Interviewer: The target is a Roadblock/LAMTOR2 domain-containing protein from an unclassified Aquimarina.

Target sequence: MSEKTPLQLDKVLEDTGADAALLLDLEGNVISASHVDYEQNIAAMVQMIYAMGSDLSQDLKNGELEQLLVKASAGFFVVNKHGEDAIIVIFSKEVSKIGRCLKMINTL

Starting binder: SDEVQRERYSPTVPLGPDGTVDVTVELEIRPLPDGSRVTLTMAFRGPPDLSPLDLLNPDFWAELRDRIRAQ

The two are predicted to dock like this:
Amino acid sequence: MSEKTPLQLDKVLEDTGADAALLLDLEGNVISASHVDYEQNIAAMVQMIYAMGSDLSQDLKNGELEQLLVKASAGFFVVNKHGEDAIIVIFSKEVSKIGRCLKMINTL
Amino acid sequence: SDEVQRERYSPTVPLGPDGTVDVTVELEIRPLPDGSRVTLTMAFRGPPDLSPLDLLNPDFWAELRDRIRAQ
């Protein structure tokens, strides 16, 4: 059954209804991208923001950051640690997609 | 049973040259045998066209961090 199939971002988008997805390593290098323009620039910024969220968690004397959800009026993105060596990001312009995206990303 | 803990902060943070956003920051802290796992949720209340892509700005996040630390 559950062999670790390589993550396919196009299928993640189909299953969640999200608009864009990005897989990056812990240094901010793009591993894979679906519907992301300027993916290396976006990946670098996401890595920096994830690191800042981790720093905030440590400032507040809490544990390791697993997930960062950023929600605004015109959409959201969710950033998850993926395995030990990667970070996945899902972007959506439709806040109503949050539940589907969280369910998918929490099972990966 | 591990006690899942939640912490909430509501800073107001500069965004852009002239504006601010109100942010609800919630941490869910799930205990683990050798530490804890944190989910960080940030909900931004600003202009109706505020996109999450506008928030891909390291300077904004540094200021957000500082304001939470000051509370």

Designer: All structures and binding outcomes here are computed, not measured.

Interviewer: State how E7R, in the binder's first strand, alters the interaction with the target.

Designer: The predicted interaction is essentially unaltered. E7 hydrogen-bonds to target N62, while arginine only grazes N62 and L60. Binder S36 loses hydrogen bonds too, so these links seem dispensable. The parent sequence stays.

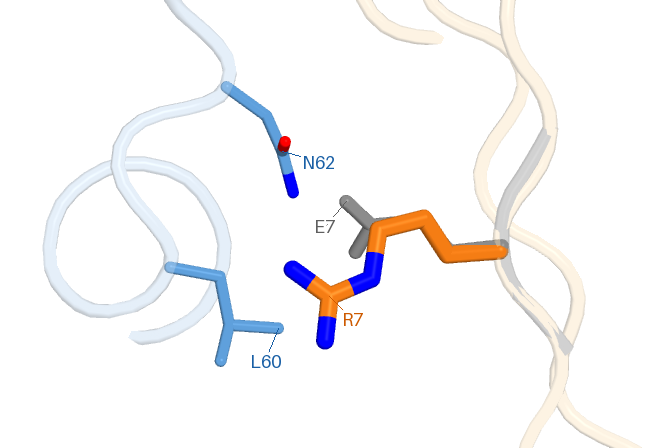
E7R beside target L60 and N62, with the old side chain gray, the new one orange and target residues blue. Dashes in these pictures mark polar contacts in a single prediction; only those that persist from model to model count as bonds in the text.

Interviewer: Does I29L+F44R+L55K+I68L favour binding or disfavour it?

Designer: It strongly disfavours predicted binding and is dropped. In the parent sequence, strand residues I29 and F44 touch target N62 and V70/A72 respectively, loop residue L55 skirts V70, and helix residue I68 meets target L56 and L60. The variant has no reliable placement. Positive charges near a greasy surface could be responsible, but no edit is isolated.

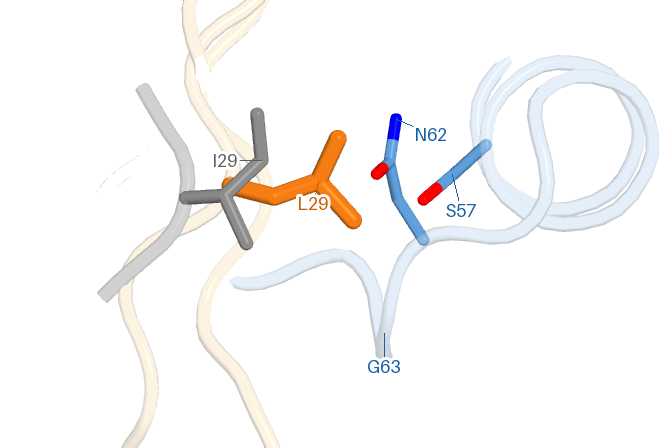
I29L, overlaid on the earlier pose, near target S57, N62 and G63.

Interviewer: In which direction does F44M push binding?

Designer: Nowhere, by prediction, so F44 stays. In the binder's fourth strand, methionine keeps the backbone hydrogen bond to target K71 and the contact with A72, but gives up V70. An aromatic ring appears optional here.

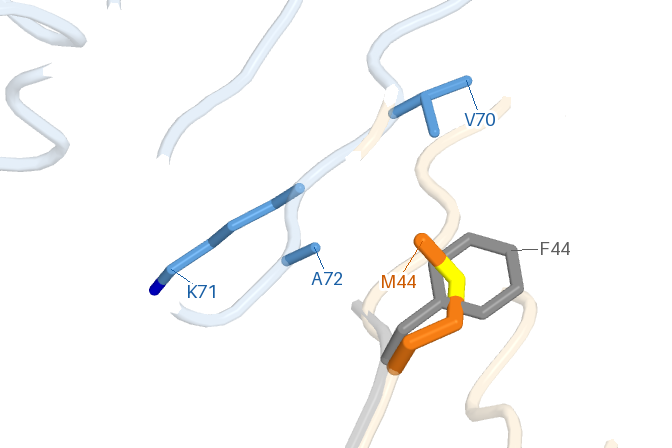
F44M with target V70, K71 and A72.

Interviewer: Does I29L+L40A+L55M+R69K give the target a stronger partner than the parent sequence?

Designer: No, a predicted equivalent, which is not kept. Binder L29 still touches target N62, M55 reaches V70, and helix residue K69 preserves the salt bridge to D59. In the fourth strand, A40 loses target L68 but keeps its backbone bonds to Q67 and L69. Such strand pairing needs no particular side chain, which may explain the tolerance.

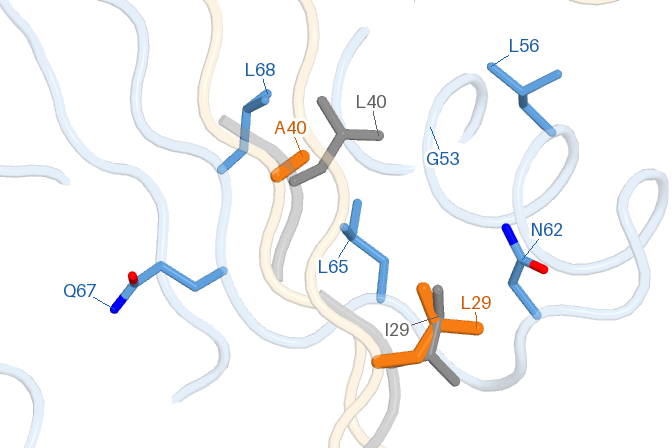
L40A and I29L among target G53, L56, N62, L65, Q67 and L68.

Interviewer: How does I68A alter the interaction?

Designer: The modelled interaction is greatly diminished, so I68 stays. From the binder's helix, isoleucine rests against target L56 and L60, whereas alanine hardly reaches L56. Binder Y9 also loses target L60. The small side chain probably leaves this hydrophobic patch poorly covered.

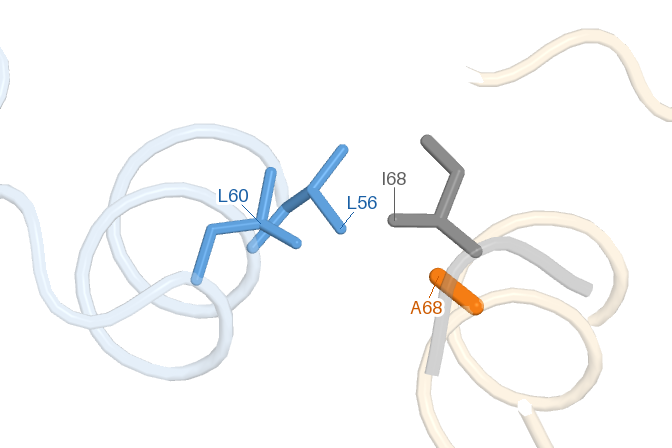
I68A opposite target L56 and L60.

Interviewer: Is L27S favourable or unfavourable?

Designer: Neither, the prediction suggests, and it is not adopted. This third-strand position trades hydrophobic contact with target L60 for a hydrogen bond to N62, while binder E7 loses its own bond to N62. The exchanges may roughly cancel.

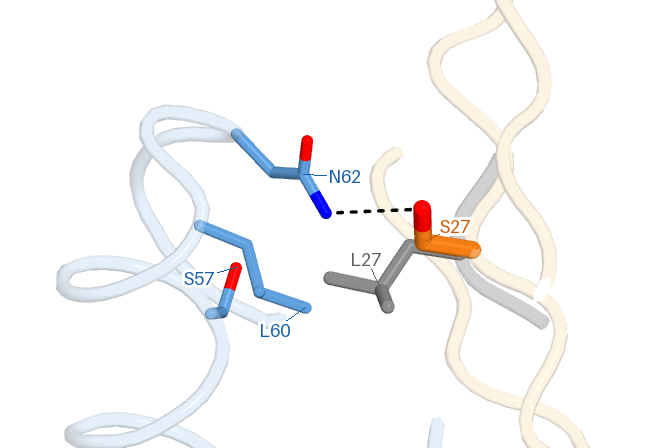
L27S near target S57, L60 and N62.

Interviewer: Which way does E7Q move binding?

Designer: Upward in the prediction, and it joins the parent sequence. Glutamine keeps the hydrogen bond to target N62, and binder L27 gains contact with S57, though S36 loses hydrogen bonds. A neutral amide may suit a spot near target D59 and E64 better than either charge tried, but the contacts don't settle it.

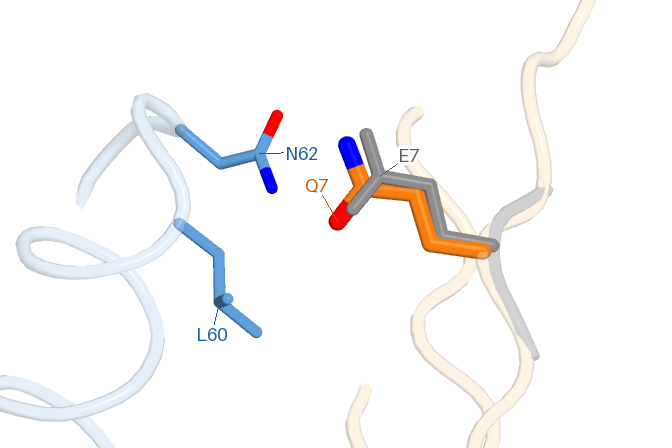
E7Q beside target L60 and N62.

Interviewer: Does V38L+P58I+A62L+I68K make a stronger partner?

Designer: No, a far weaker one is predicted, and it is discarded. The pose shifts, with fourth-strand residue 38 moving its backbone pairing from target E66 to Q67 and L69. In the binder's helix, I58 still touches target M48, L62 finds no lasting partner, and K68 meets L60 but loses L56. Both the strand slippage and a charge on the leucine patch could hurt.

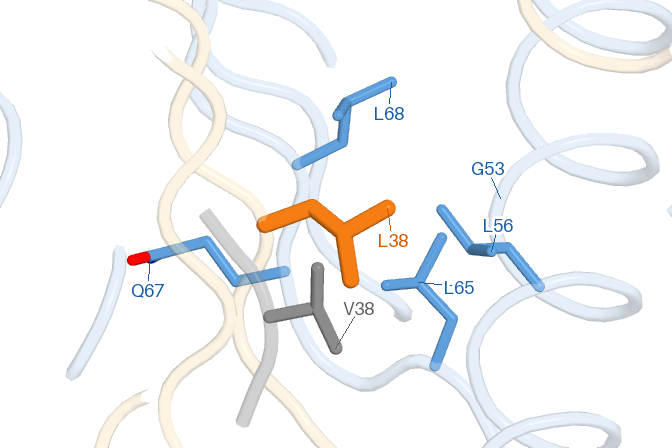
V38L, with the old binder overlaid on the new pose, among target G53, L56, L65, Q67 and L68.

Interviewer: What does W61L do to the interaction?

Designer: It enhances the computed interaction and enters the parent sequence. Tryptophan reaches from the binder's helix to target I49, L68 and V70, while leucine settles against M48, I49 and M52. Binder M42 now meets target M52 and L68, and binder P52 meets V70. The smaller side chain seems to let its neighbours fit more closely.

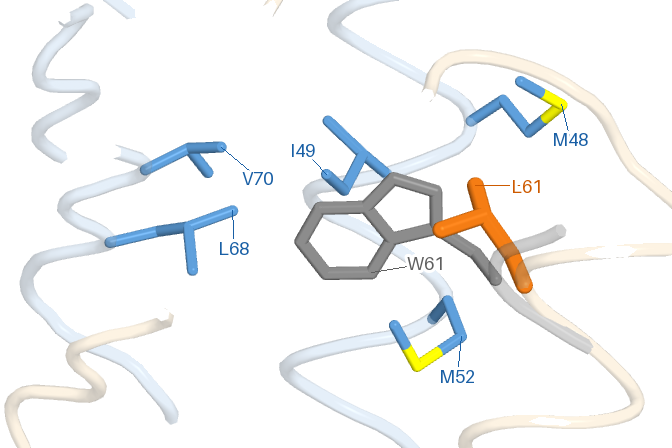
W61L among target M48, I49, M52, L68 and V70.

Interviewer: Does M42L+P47A+P48R+P52F help or hinder binding?

Designer: It hinders predicted binding and is set aside. Strand residue L42 keeps its backbone pairing but swaps target M52 for I49. In the binder's loop, A47 loses the backbone bond to target S73, R48 makes no stable contact, and F52 touches the same residues as proline, including F76 and F77. Removing prolines may loosen the loop, though the blame can't be divided.

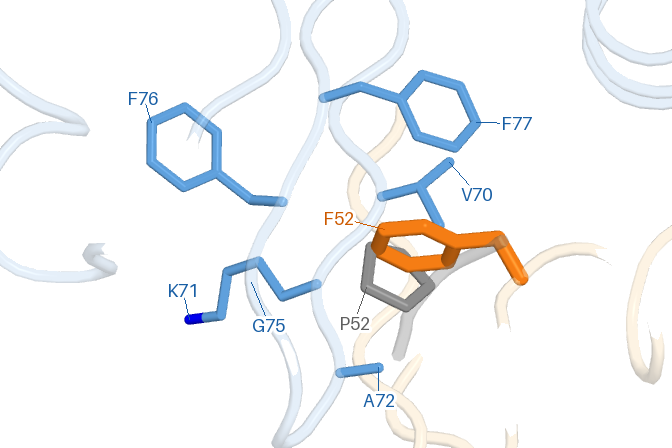
P52F with target V70, K71, A72, G75, F76 and F77.

Interviewer: Where does L27Q take binding?

Designer: Predicted binding stays put, as does the parent sequence. Glutamine gives up leucine's contacts with target S57 and L60 and hydrogen-bonds to N62. As with serine, a polar bond seems a fair exchange here.

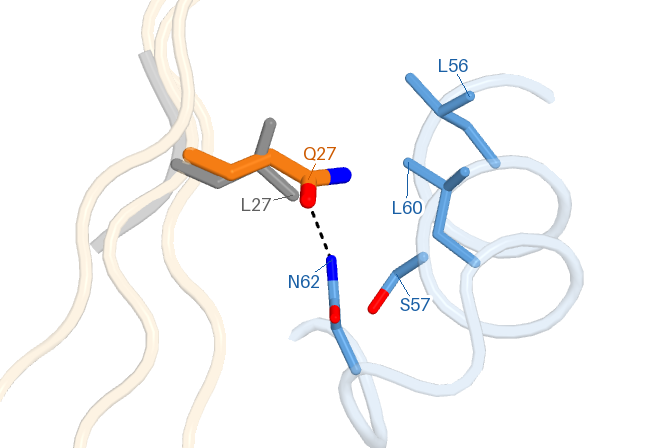
L27Q near target L56, S57, L60 and N62.

Interviewer: Would D49L give the target a stronger partner?

Designer: No, a weaker one is expected, so D49 stays. In the binder's loop, aspartate only brushes target A74. With leucine, the backbone bonds to S73, and binder R37 bonds to target N106. These gains don't explain the decline. Perhaps leucine is too exposed here.

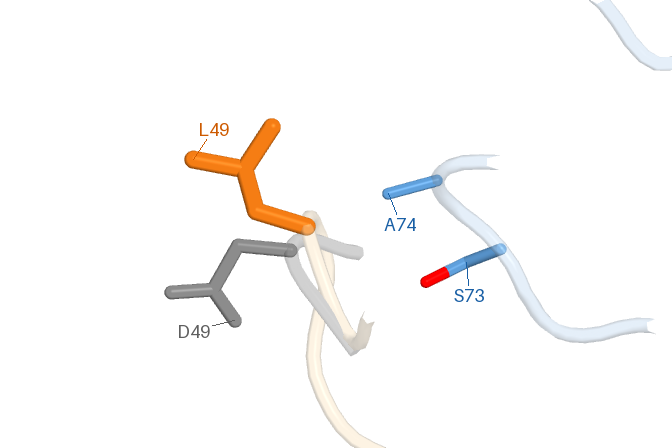
D49L beside target S73 and A74.

Interviewer: State how L27Q+R37K+A43D+R65A alters the interaction.

Designer: The predicted interaction is enhanced, and this becomes the parent sequence. Binder Q27 bonds to target N62. Along the fourth strand, K37 adds a salt bridge to target E64 and D43 forms one with K71, while nearby binder R30 pairs with E66. In the helix, A65 keeps contact with target M52 but loses arginine's bridges to D55 and D59. Charge matching along the strand plausibly helps. L27Q alone was neutral, and the other edits are not separated.

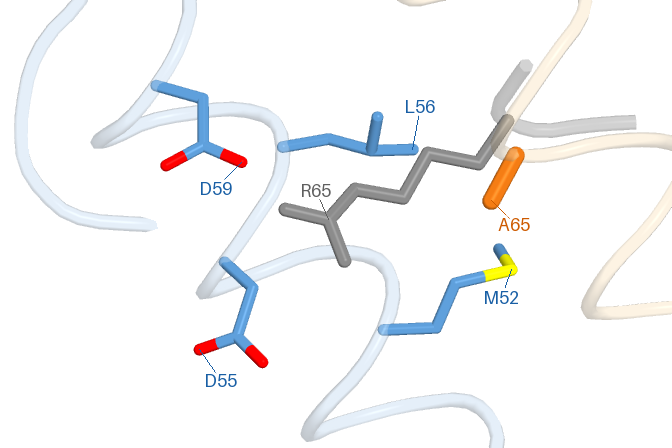
R65A facing target M52, D55, L56 and D59.

Interviewer: Does S36N favour binding or disfavour it?

Designer: Neither, as modelled, so S36 stays. At the start of the fourth strand, asparagine keeps the backbone pairing with target E64 and adds a bond to the backbone of N62. A bond at the rim may gain little, since water can supply one too.

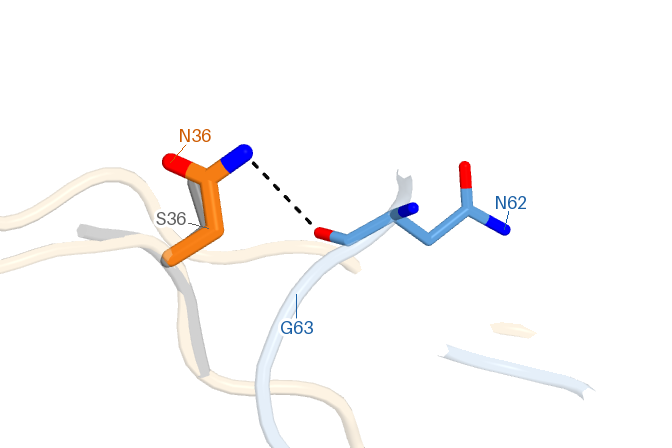
S36N near target N62 and G63.

Interviewer: In which direction does T39K push binding?

Designer: Neither up nor down, by prediction, and it is not kept. This fourth-strand threonine lies against target Q67. Lysine also reaches E66 but forms no salt bridge, so merely sitting near an opposite charge seems insufficient.

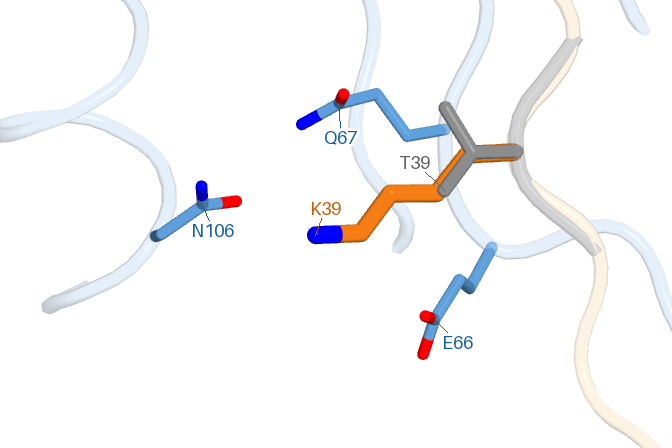
T39K with target E66, Q67 and N106.

Interviewer: Does P48Q yield a stronger partner?

Designer: No, an equivalent one is predicted, so P48 stays. Both residues make only glancing contact around target S73, although binder D49 and L50 gain backbone bonds to it. This loop side chain appears to contribute little.

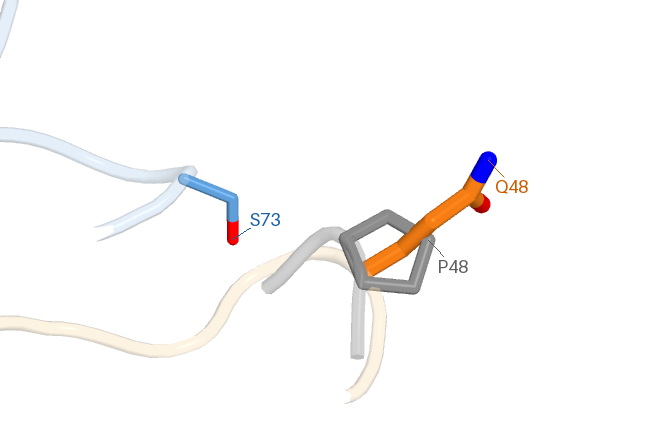
P48Q beside target S73.

Interviewer: How does F44L+P48R+L55F+A65I change the interaction?

Designer: The computed interaction is sharply diminished, and the edits are dropped. Strand residue L44 loses target A72. In the loop, R48 only grazes target S73 and F55 has no settled contact, while helix residue I65 adds target L56. Binder R30 and K37 lose their salt bridges. The altered bulk may disturb the fit, but no single cause stands out.

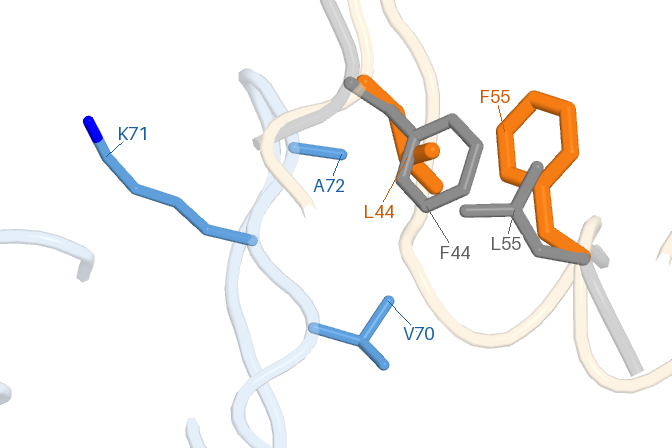
F44L and L55F near target V70, K71 and A72.

Interviewer: Which design is best overall?

Designer: The one carrying E7Q+L27Q+R37K+A43D+W61L+R65A, with a confidently modelled interface and far better predicted binding than the start.

Final binder: SDEVQRQRYSPTVPLGPDGTVDVTVEQEIRPLPDGSKVTLTMDFRGPPDLSPLDLLNPDFLAELADRIRAQ

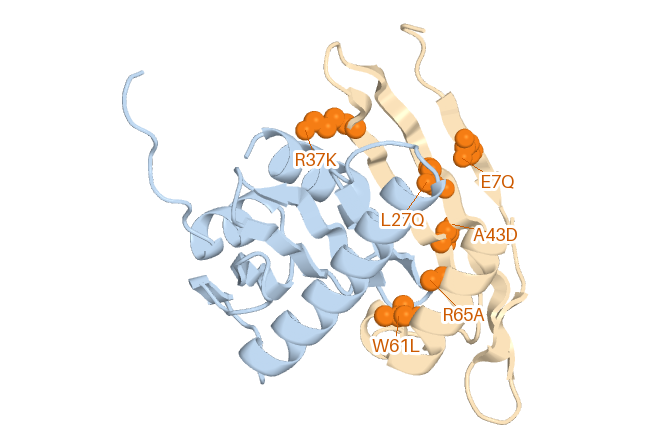
The final complex, with the target pale blue, the binder pale orange and side chains changed from the start as orange spheres.

Interviewer: What does this target want from a binder?

Designer: The predictions favour a strand, binder residues 36 to 44, whose backbone pairs with the target from E64 to K71. Complementary charges line it in the best design, with binder K37, R30 and D43 facing target E64, E66 and K71, although these gains came together.

Beside the strand, they favour well-fitted hydrophobic side chains: binder I68 on target L56, leucine rather than tryptophan at 61 against M48, I49 and M52, and phenylalanine or methionine at 44 beside A72. Binder P52, L53 and L56 cover the area around target F77. Near target N62, glutamine is preferred at binder position 7, and polar residues are tolerated at 27.

Avoid alanine at binder position 68 and leucine at 49. Be wary of charges at 44, 55 or 68 and of replacing several loop prolines at once, though those warnings rest on combined edits. Extra contacts at the rim do not by themselves improve predicted binding.